# Shaping a minibinder against 6-carboxy-5,6,7,8-tetrahydropterin synthase

The target was 6-carboxy-5,6,7,8-tetrahydropterin synthase, a bacterial enzyme, represented here by a sequence that may cover only one domain.

Target sequence: MYKLNVTDSFSAAHRLCGYEGACKNLHGHNWKVRIAITCSQLDEIGMALDYGIIKKALAEVLESLDHQYLNDLEALNGMNPTSENLARHIFMELSKQITKPGCKVAEVEIFESERSSVVYTND

The site combined strand residues Ser11 to Ala13 and His27 to Asn30 with loop residues Arg15, Asn25, Leu26 and Asp66 to Tyr69. Facing it was a helical minibinder of 63 residues.

Starting design: QDLWEKFQDLLEKYKNASDKEQDKAVEDFVRNELLADPDYEGEEEAKILIVVFKKLLRKAKNQ

Structure prediction before any mutation:
């Protein structure tokens, strides 16, 4: 089993609302995103999956979030744009694009800061 | 009126303005609205929001 890691980032505006409807004002935030693809096999030249394919797929998913107001983004369907919800959303969207047999999206990690991150996995 | 609604008003007012006028309008808006909030966590979040709002305003110009 091979695990291929790619990192990218996006910036967006969001507002987080807590219990009782209390909402903070809008924040701009930079999210660093690491993803992991697991592949069970190599091809005839010893490659699991081209990193260019993975990078392009991730960039396309992040483009839909980049420089948006996430709270109004139709693709998020009213989800509170927490790092947890964003990680799951990116996981689901990226999984639609990684279609090579024997490869799957295994992890999406979103860094809220240098010192904290959340990982979504479908296990 | 919340901050996002105020920004929508700003967007409508400046969508056809020059790039320079748009940039200043967004910068002034974010600083005046966010720096006045004692719960806002700082200048870095405001800088990021300014960049995001500038791009949103540019997109409105092309519509």
């Amino acid at each position: 089993m091979y695990k291929l890691n790619v990192t990218d980032s996006f910036s967006a505006a969001h507002r987080l609302c807590g219990y009782e409807g209390a909402c903070k004002n809008l924040h701009g935030h930079n999210w660093k995103v690491r993803i992991a693809i697991t592949c069970s096999q190599l091809d005839e030249i010893g490659m699991a999956l081209d990193y260019g394919i993975i990078k392009k797929a991730l960039a396309e998913v992040l483009e839909s979030l980049d420089h948006q107001y996430l709270n109004d983004l139709e693709a998020l369907n009213g989800m509170n744009p927490t790092s947890e919800n964003l990680a799951r959303h990116i996981f689901m969207e990226l999984s639609k694009q990684i279609t090579k047999p024997g490869c799957k999206v295994a992890e999406v990690e979103i860094f809220e800061s240098e010192r904290s991150s959340v990982v979504y996995t479908n296990d | 009126q919340d901050l996002w609604e105020k920004f929508q008003d700003l967007l409508e007012k400046y969508k056809n303005a020059s790039d320079k006028e748009q940039d200043k309008a967004v910068e002034d808006f974010v600083r005046n609205e966010l720096l006045a909030d004692p719960d806002y966590e700082g200048e870095e979040e405001a800088k990021i929001l300014i960049v995001v709002f500038k791009k949103l305003l540019r997109k409105a110009k092309n519509q």

At the start, the binder's helix 3 lay across the site, making contact through Ile48, Leu49, Val52, Phe53 and Lys55. In helix 1, Leu3 and Trp4 rested on the target's Leu26, while the binder's loops supplied Asp2, Asp37 and Tyr40.

All structures and outcomes here were computed, and none was measured in an experiment. Each design was made from, and compared with, the best one so far, called the baseline.

## The binder's loops and the edge of the site

With G42D, predicted binding stayed level. Neither glycine nor aspartate at this binder loop position made lasting contact with the target, so the added charge had no evident partner. The starting design remained the baseline.

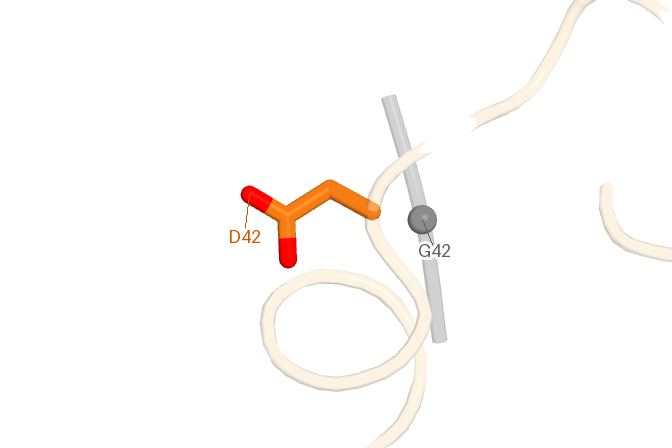
G42D, with no target residue near enough to draw; close-ups show old side chains in gray, new ones in orange and target residues in blue. The close-ups each come from a single predicted structure, whose polar contacts are dashed; some don't hold up in repeat predictions, and the text doesn't count them.

D2N+V51T read as a probable gain in predicted affinity. The binder's Asp2 had formed a salt bridge with the target's Arg15, whereas neutral Asn2 only grazed Arg15 and Asn25. In helix 3, threonine, similar in shape to valine but more polar, turned a glancing contact with the target's His67 into steady packing.

Elsewhere, the binder's Asp39 and Glu45 gained hydrogen bonds to the target's His27, and its Tyr40 gained one to the backbone of Leu26. The binder's Trp4 lost a hydrogen bond to Asp72, and Leu49 drew away from the target's Ala13 and Leu26. Neither swap could be credited alone, but the salt bridge was evidently dispensable. Both were carried forward.

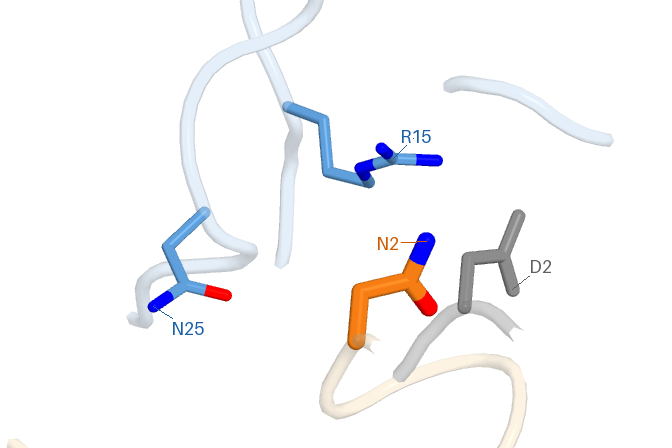
D2N, shown with the target's Arg15 and Asn25.

## Helix 3 near Leu26, and the neighboring helix 2

L49S was predicted to make a worse binder. In helix 3, leucine had packed against the target's Gly28, and serine hydrogen-bonded to that residue's backbone instead. New contacts appeared, including a salt bridge from the binder's Glu45 to the target's Lys24. However, the binder's Asp39, Tyr40 and Glu45 lost hydrogen bonds to the target's His27, Leu26 and Gly28, respectively. A small polar side chain probably could not replace leucine's nonpolar bulk, and the swap was dropped.

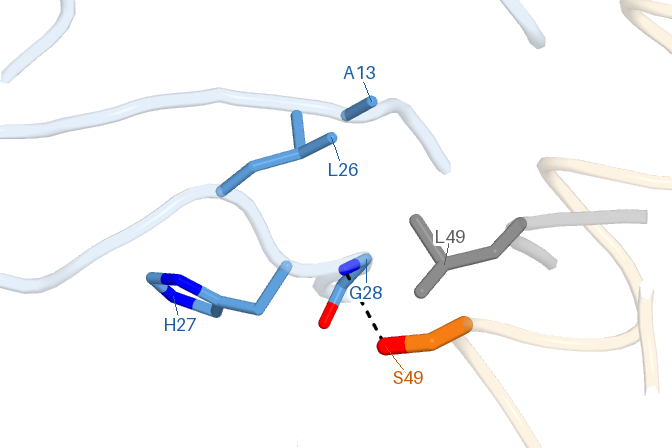
L49S, shown with the target's Ala13, Leu26, His27 and Gly28.

N32R likely favored complex formation, according to the prediction. This position in the binder's helix 2 had no sustained target contact as either asparagine or arginine, although the binder's Leu49 regained its packing on the target's Leu26. Arginine suits a helix better than asparagine does and may have steadied the fold, but the contacts did not establish a cause. Arg32 joined the baseline.

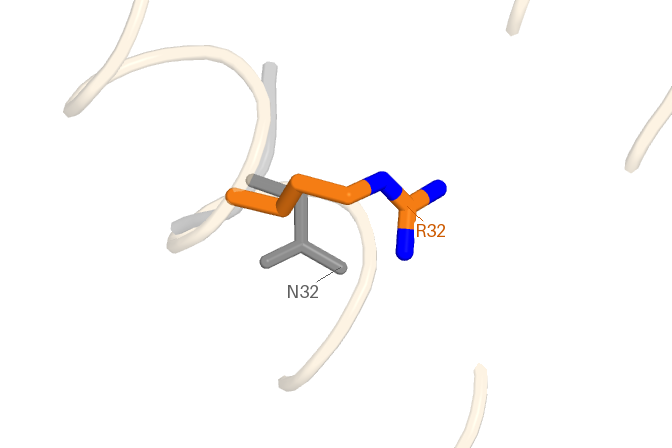
N32R, with no target residue close enough to appear.

L49I tightened the binder's modelled hold on the target. Leucine had packed on both Leu26 and Gly28 of the target, while isoleucine packed on Leu26 alone. Isoleucine has the same nonpolar bulk but branches nearer the backbone, which may have fitted the space better. The shorter list of partners would not by itself have suggested a gain. Ile49 was kept.

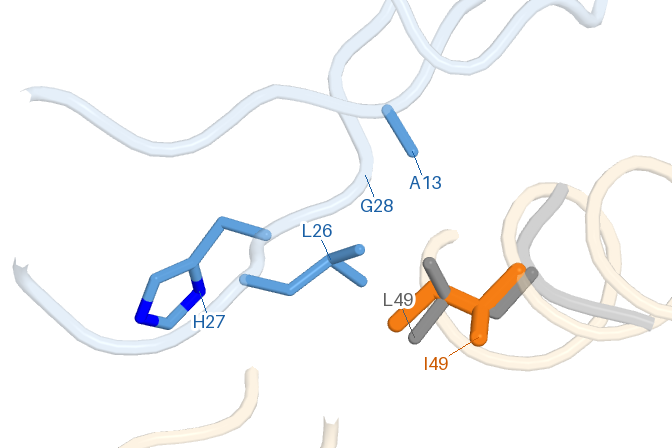
L49I beside the target's Ala13, Leu26, His27 and Gly28.

R31W+L35A yielded a binder computed to be equivalent to the baseline. Position 31 lay in the binder's helix 2 and position 35 in the following loop, and neither engaged the target before or after. Even these substantial changes in size and charge made little difference, and they were not retained.

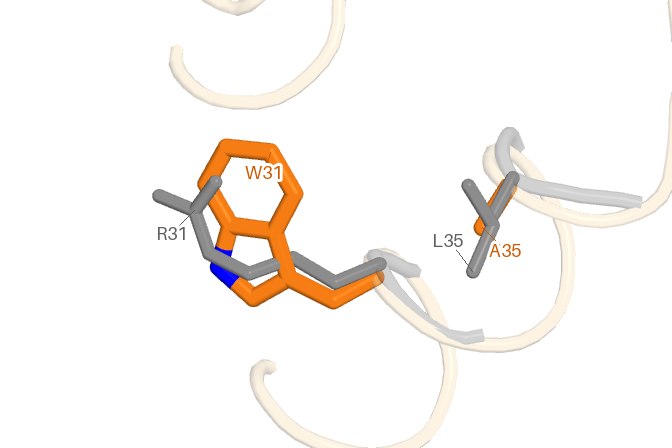
R31W+L35A, with no target residue within drawing range.

## The central contacts and their surroundings

With Y40D+V52E+F53I, predicted binding dropped sharply, and the binder could no longer be placed reliably on the target. Its Tyr40 had packed on the target's His27 and hydrogen-bonded to the backbone of Leu26. In helix 3, Val52 had nestled among the target's Ala13, His67, Gln68 and Tyr69, while Phe53 rested on Leu26. The design removed two aromatic rings and put a charge at a tightly packed position. Any of these could have been costly, and all three swaps were discarded.

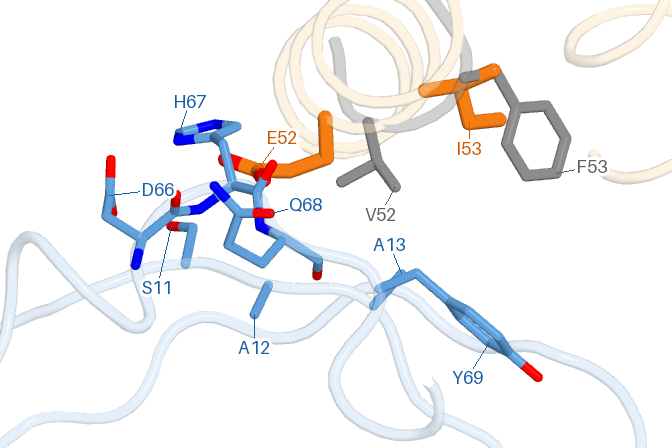
V52E+F53I laid onto the earlier design's pose, with the target's Ser11 to Ala13 and Asp66 to Tyr69.

R31W alone probably made no real difference to predicted affinity. Tryptophan, like arginine, stayed clear of the target. The binder's Tyr40 and the backbone of Leu3 gained hydrogen bonds to the target's Asn25, a reminder that extra contacts need not improve a design. The baseline was unchanged.

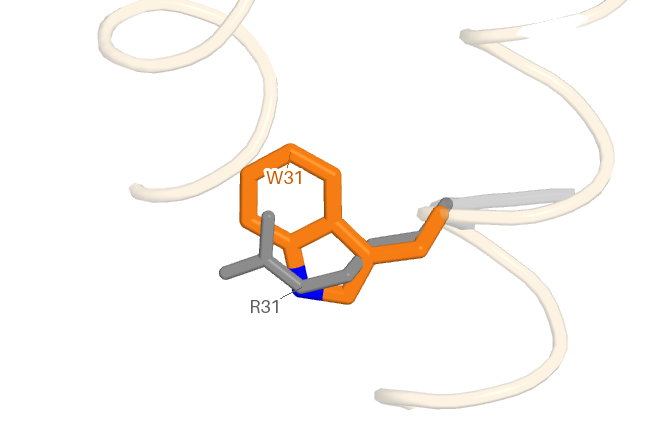
R31W, with no target residue near enough to be shown.

I49M gave a predicted worse binder. Methionine kept the contact with the target's Leu26 and also reached Ala13, while the binder's Tyr40 gained a hydrogen bond to Asn25. The contacts therefore did not explain the loss. Taken with the serine and leucine results, it suggested that position 49 preferred a compact, branched hydrophobe to a small polar group or a longer, more flexible chain. Ile49 stayed.

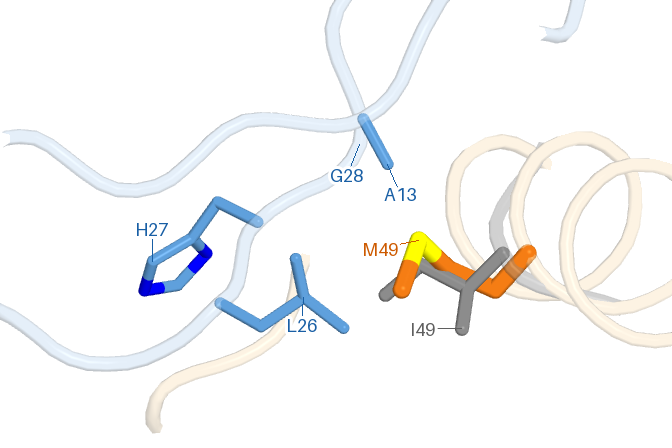
I49M among the target's Ala13, Leu26, His27 and Gly28.

R31W+L35A+D39E likely left complex formation unaffected in the model. Binder positions 31 and 35 again made no steady contact. In the loop, Asp39 had hydrogen-bonded to the target's His27, and the longer glutamate kept that bond, packed against the histidine and bonded to Asn25 as well. The binder's Leu3 and Tyr40 also bonded to Asn25, as they had with R31W alone. Since R31W+L35A had been neutral too, Glu39 brought no clear benefit in this setting. None of the swaps was adopted.

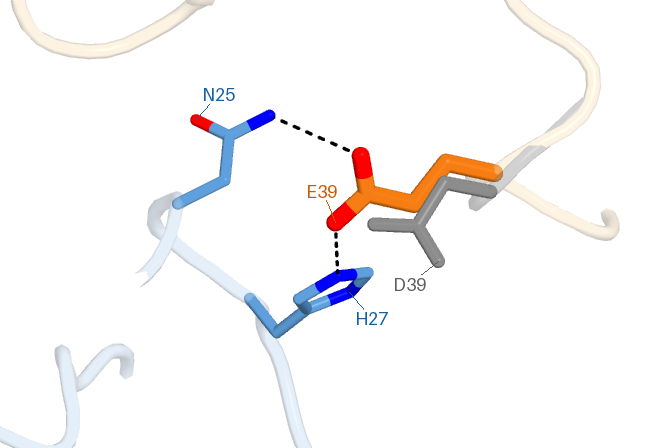
D39E, shown with the target's Asn25 and His27.

W4V+I48Y left the predicted hold far looser, with no dependable bound arrangement. The binder's Trp4 had spread across the target's Arg15, Leu26 and Tyr69, a surface too broad for valine to cover. Its Ile48 had sat against the target's strands at Ser11, Ala12, Gly28 and His29, where tyrosine may have been too large. Lost packing and crowding were both plausible, but their effects could not be separated. Trp4 and Ile48 were retained.

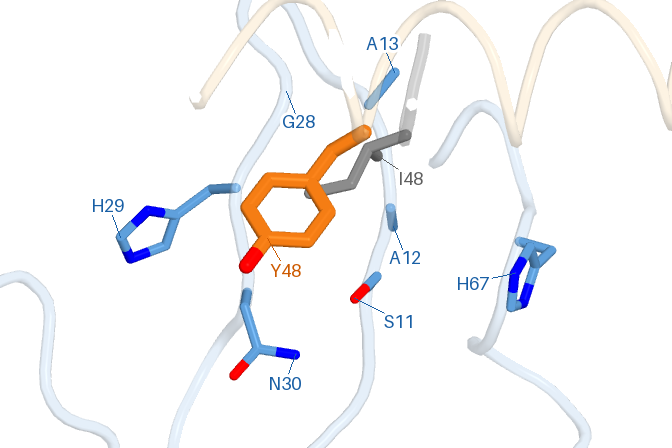
I48Y, shown with the target's Ser11 to Ala13, Gly28 to Asn30 and His67.

V52Y, applied alone, yielded a much looser predicted binder, again without a credible placement on the target. Valine had fitted between the target's Ala13 and the loop bearing His67, Gln68 and Tyr69. That space probably could not accept an aromatic ring without pushing helix 3 away. Val52 remained.

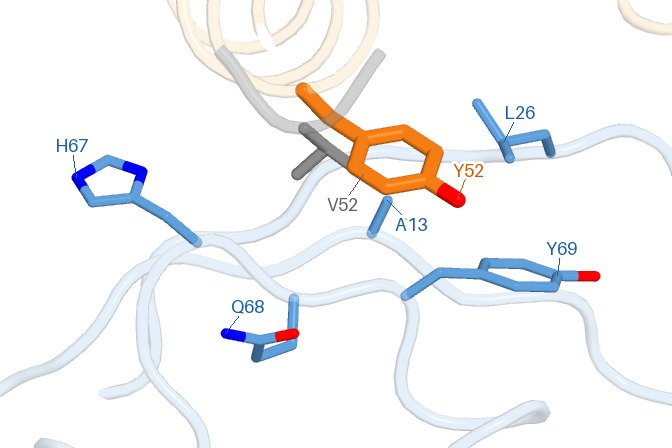
V52Y, shown with the target's Ala13, Leu26, His67, Gln68 and Tyr69.

## The faces around His27 and His67

With E45M, predicted binding fell steeply. In the binder's helix 3, Glu45 had hydrogen-bonded to the target's His27 and the backbone of Gly28, and had also packed on Gly28. Methionine, of similar length but lacking the carboxylate, merely packed on His27. The binder's Asp39 lost its bond to His27, and Tyr40 lost its contacts with Leu26 and His27. Glutamate thus appeared to anchor a polar network that also held the neighboring loop in place. The swap was rejected.

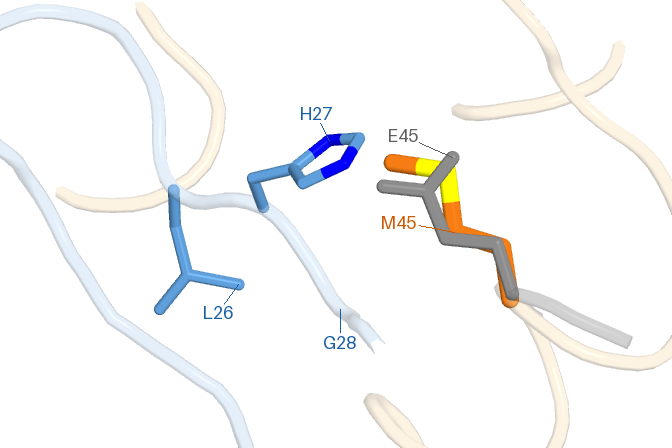
E45M beside the target's Leu26, His27 and Gly28.

A25S+L34T+D39E read as a probable gain in computed affinity. The binder's positions 25 and 34, both in helix 2, became more polar and remained out of steady contact with the target. Where Asp39 had bonded only to the target's His27, Glu39 bonded to and packed on both Asn25 and His27. The binder's Lys55 also gained a hydrogen bond to the backbone of the target's His67. Glutamate's longer reach was a tempting explanation, but D39E had been neutral in different company, so the credit belonged to the combination. All three swaps entered the baseline.

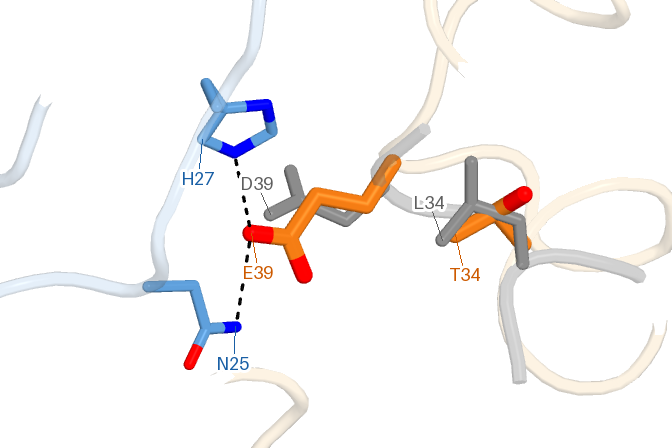
D39E+L34T, shown with the target's Asn25 and His27.

V52K was predicted to make a far worse binder, and no trustworthy complex emerged. Lysine put a long, charged side chain where valine had packed against the target's Ala13, His67, Gln68 and Tyr69. Together with the tyrosine result, this pointed to a space with little room for anything larger, and burying a charge probably added to the cost. The earlier design containing Glu52 fitted that reading without proving it. Valine was kept.

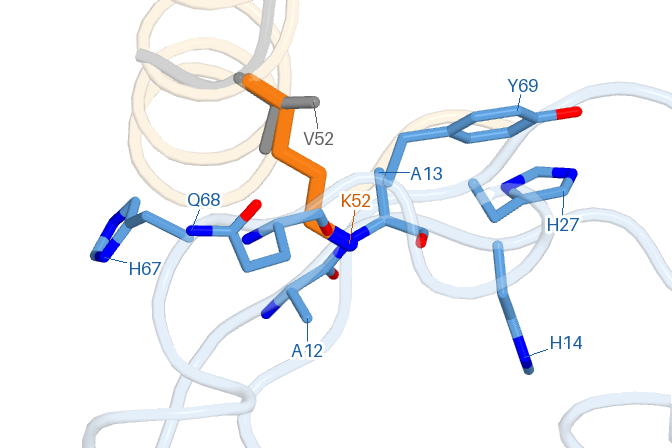
V52K laid onto the earlier design's pose, with the target's Ala12 to His14, His27 and His67 to Tyr69.

L56F likely disfavored complex formation in the model. In the binder's helix 3, leucine had packed on the target's Tyr69, and phenylalanine touched Asp72 as well. Meanwhile, the backbone hydrogen bond made by the binder's Lys55 moved from the target's His67 to Asp66. The larger ring may have nudged the helix, and an acidic residue offered it a poor packing partner. Leu56 was retained.

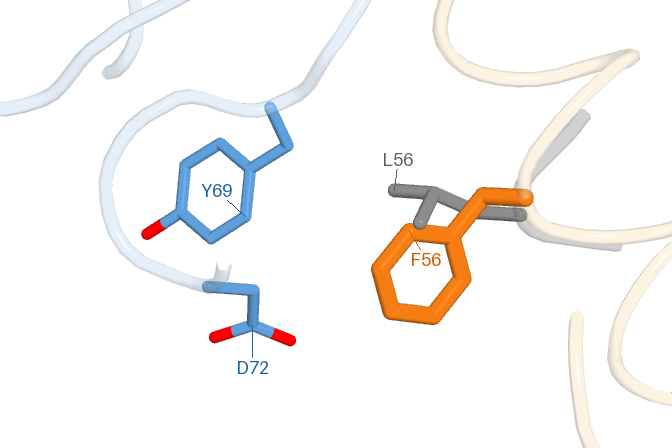
L56F, shown with the target's Tyr69 and Asp72.

## What the target wants from a binder

The best design overall carried D2N+A25S+N32R+L34T+D39E+L49I+V51T. It was predicted to bind far better than the starting design, with a confidently modelled interface.

Final design: QNLWEKFQDLLEKYKNASDKEQDKSVEDFVRRETLADPEYEGEEEAKIIITVFKKLLRKAKNQ

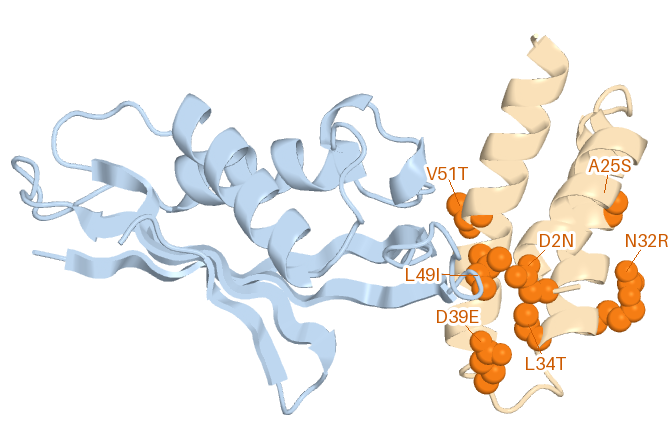
The whole final complex, with the target in pale blue, the binder in pale orange and side chains that differ from the start as orange spheres.

The predictions favored a closely fitted, largely nonpolar face on the binder's helix 3. Position 52 called for a small hydrophobe such as valine between the target's Ala13 and its His67 to Tyr69 loop. Isoleucine was preferred at position 49, against the target's Leu26, and leucine at position 56, against Tyr69. The binder's Trp4, Ile48 and Phe53 completed the packing and appeared worth preserving, although they were changed only in combinations.

Beside that face, the predictions favored polar partners for the target's Asn25 to Gly28 stretch. The binder's Glu45 had the clearest support, with Glu39, Tyr40 and Asn2 completing the network, while Thr51 and Lys55 met the target's His67. Away from the interface, Arg32 helped for uncertain reasons, and the swaps at binder positions 31, 35 and 42 mattered little.

The predictions argued against bulky or charged residues at position 52, serine or methionine at 49, phenylalanine at 56 and loss of the carboxylate at 45. They generally favored a close fit and an intact polar network over simply touching more of the target.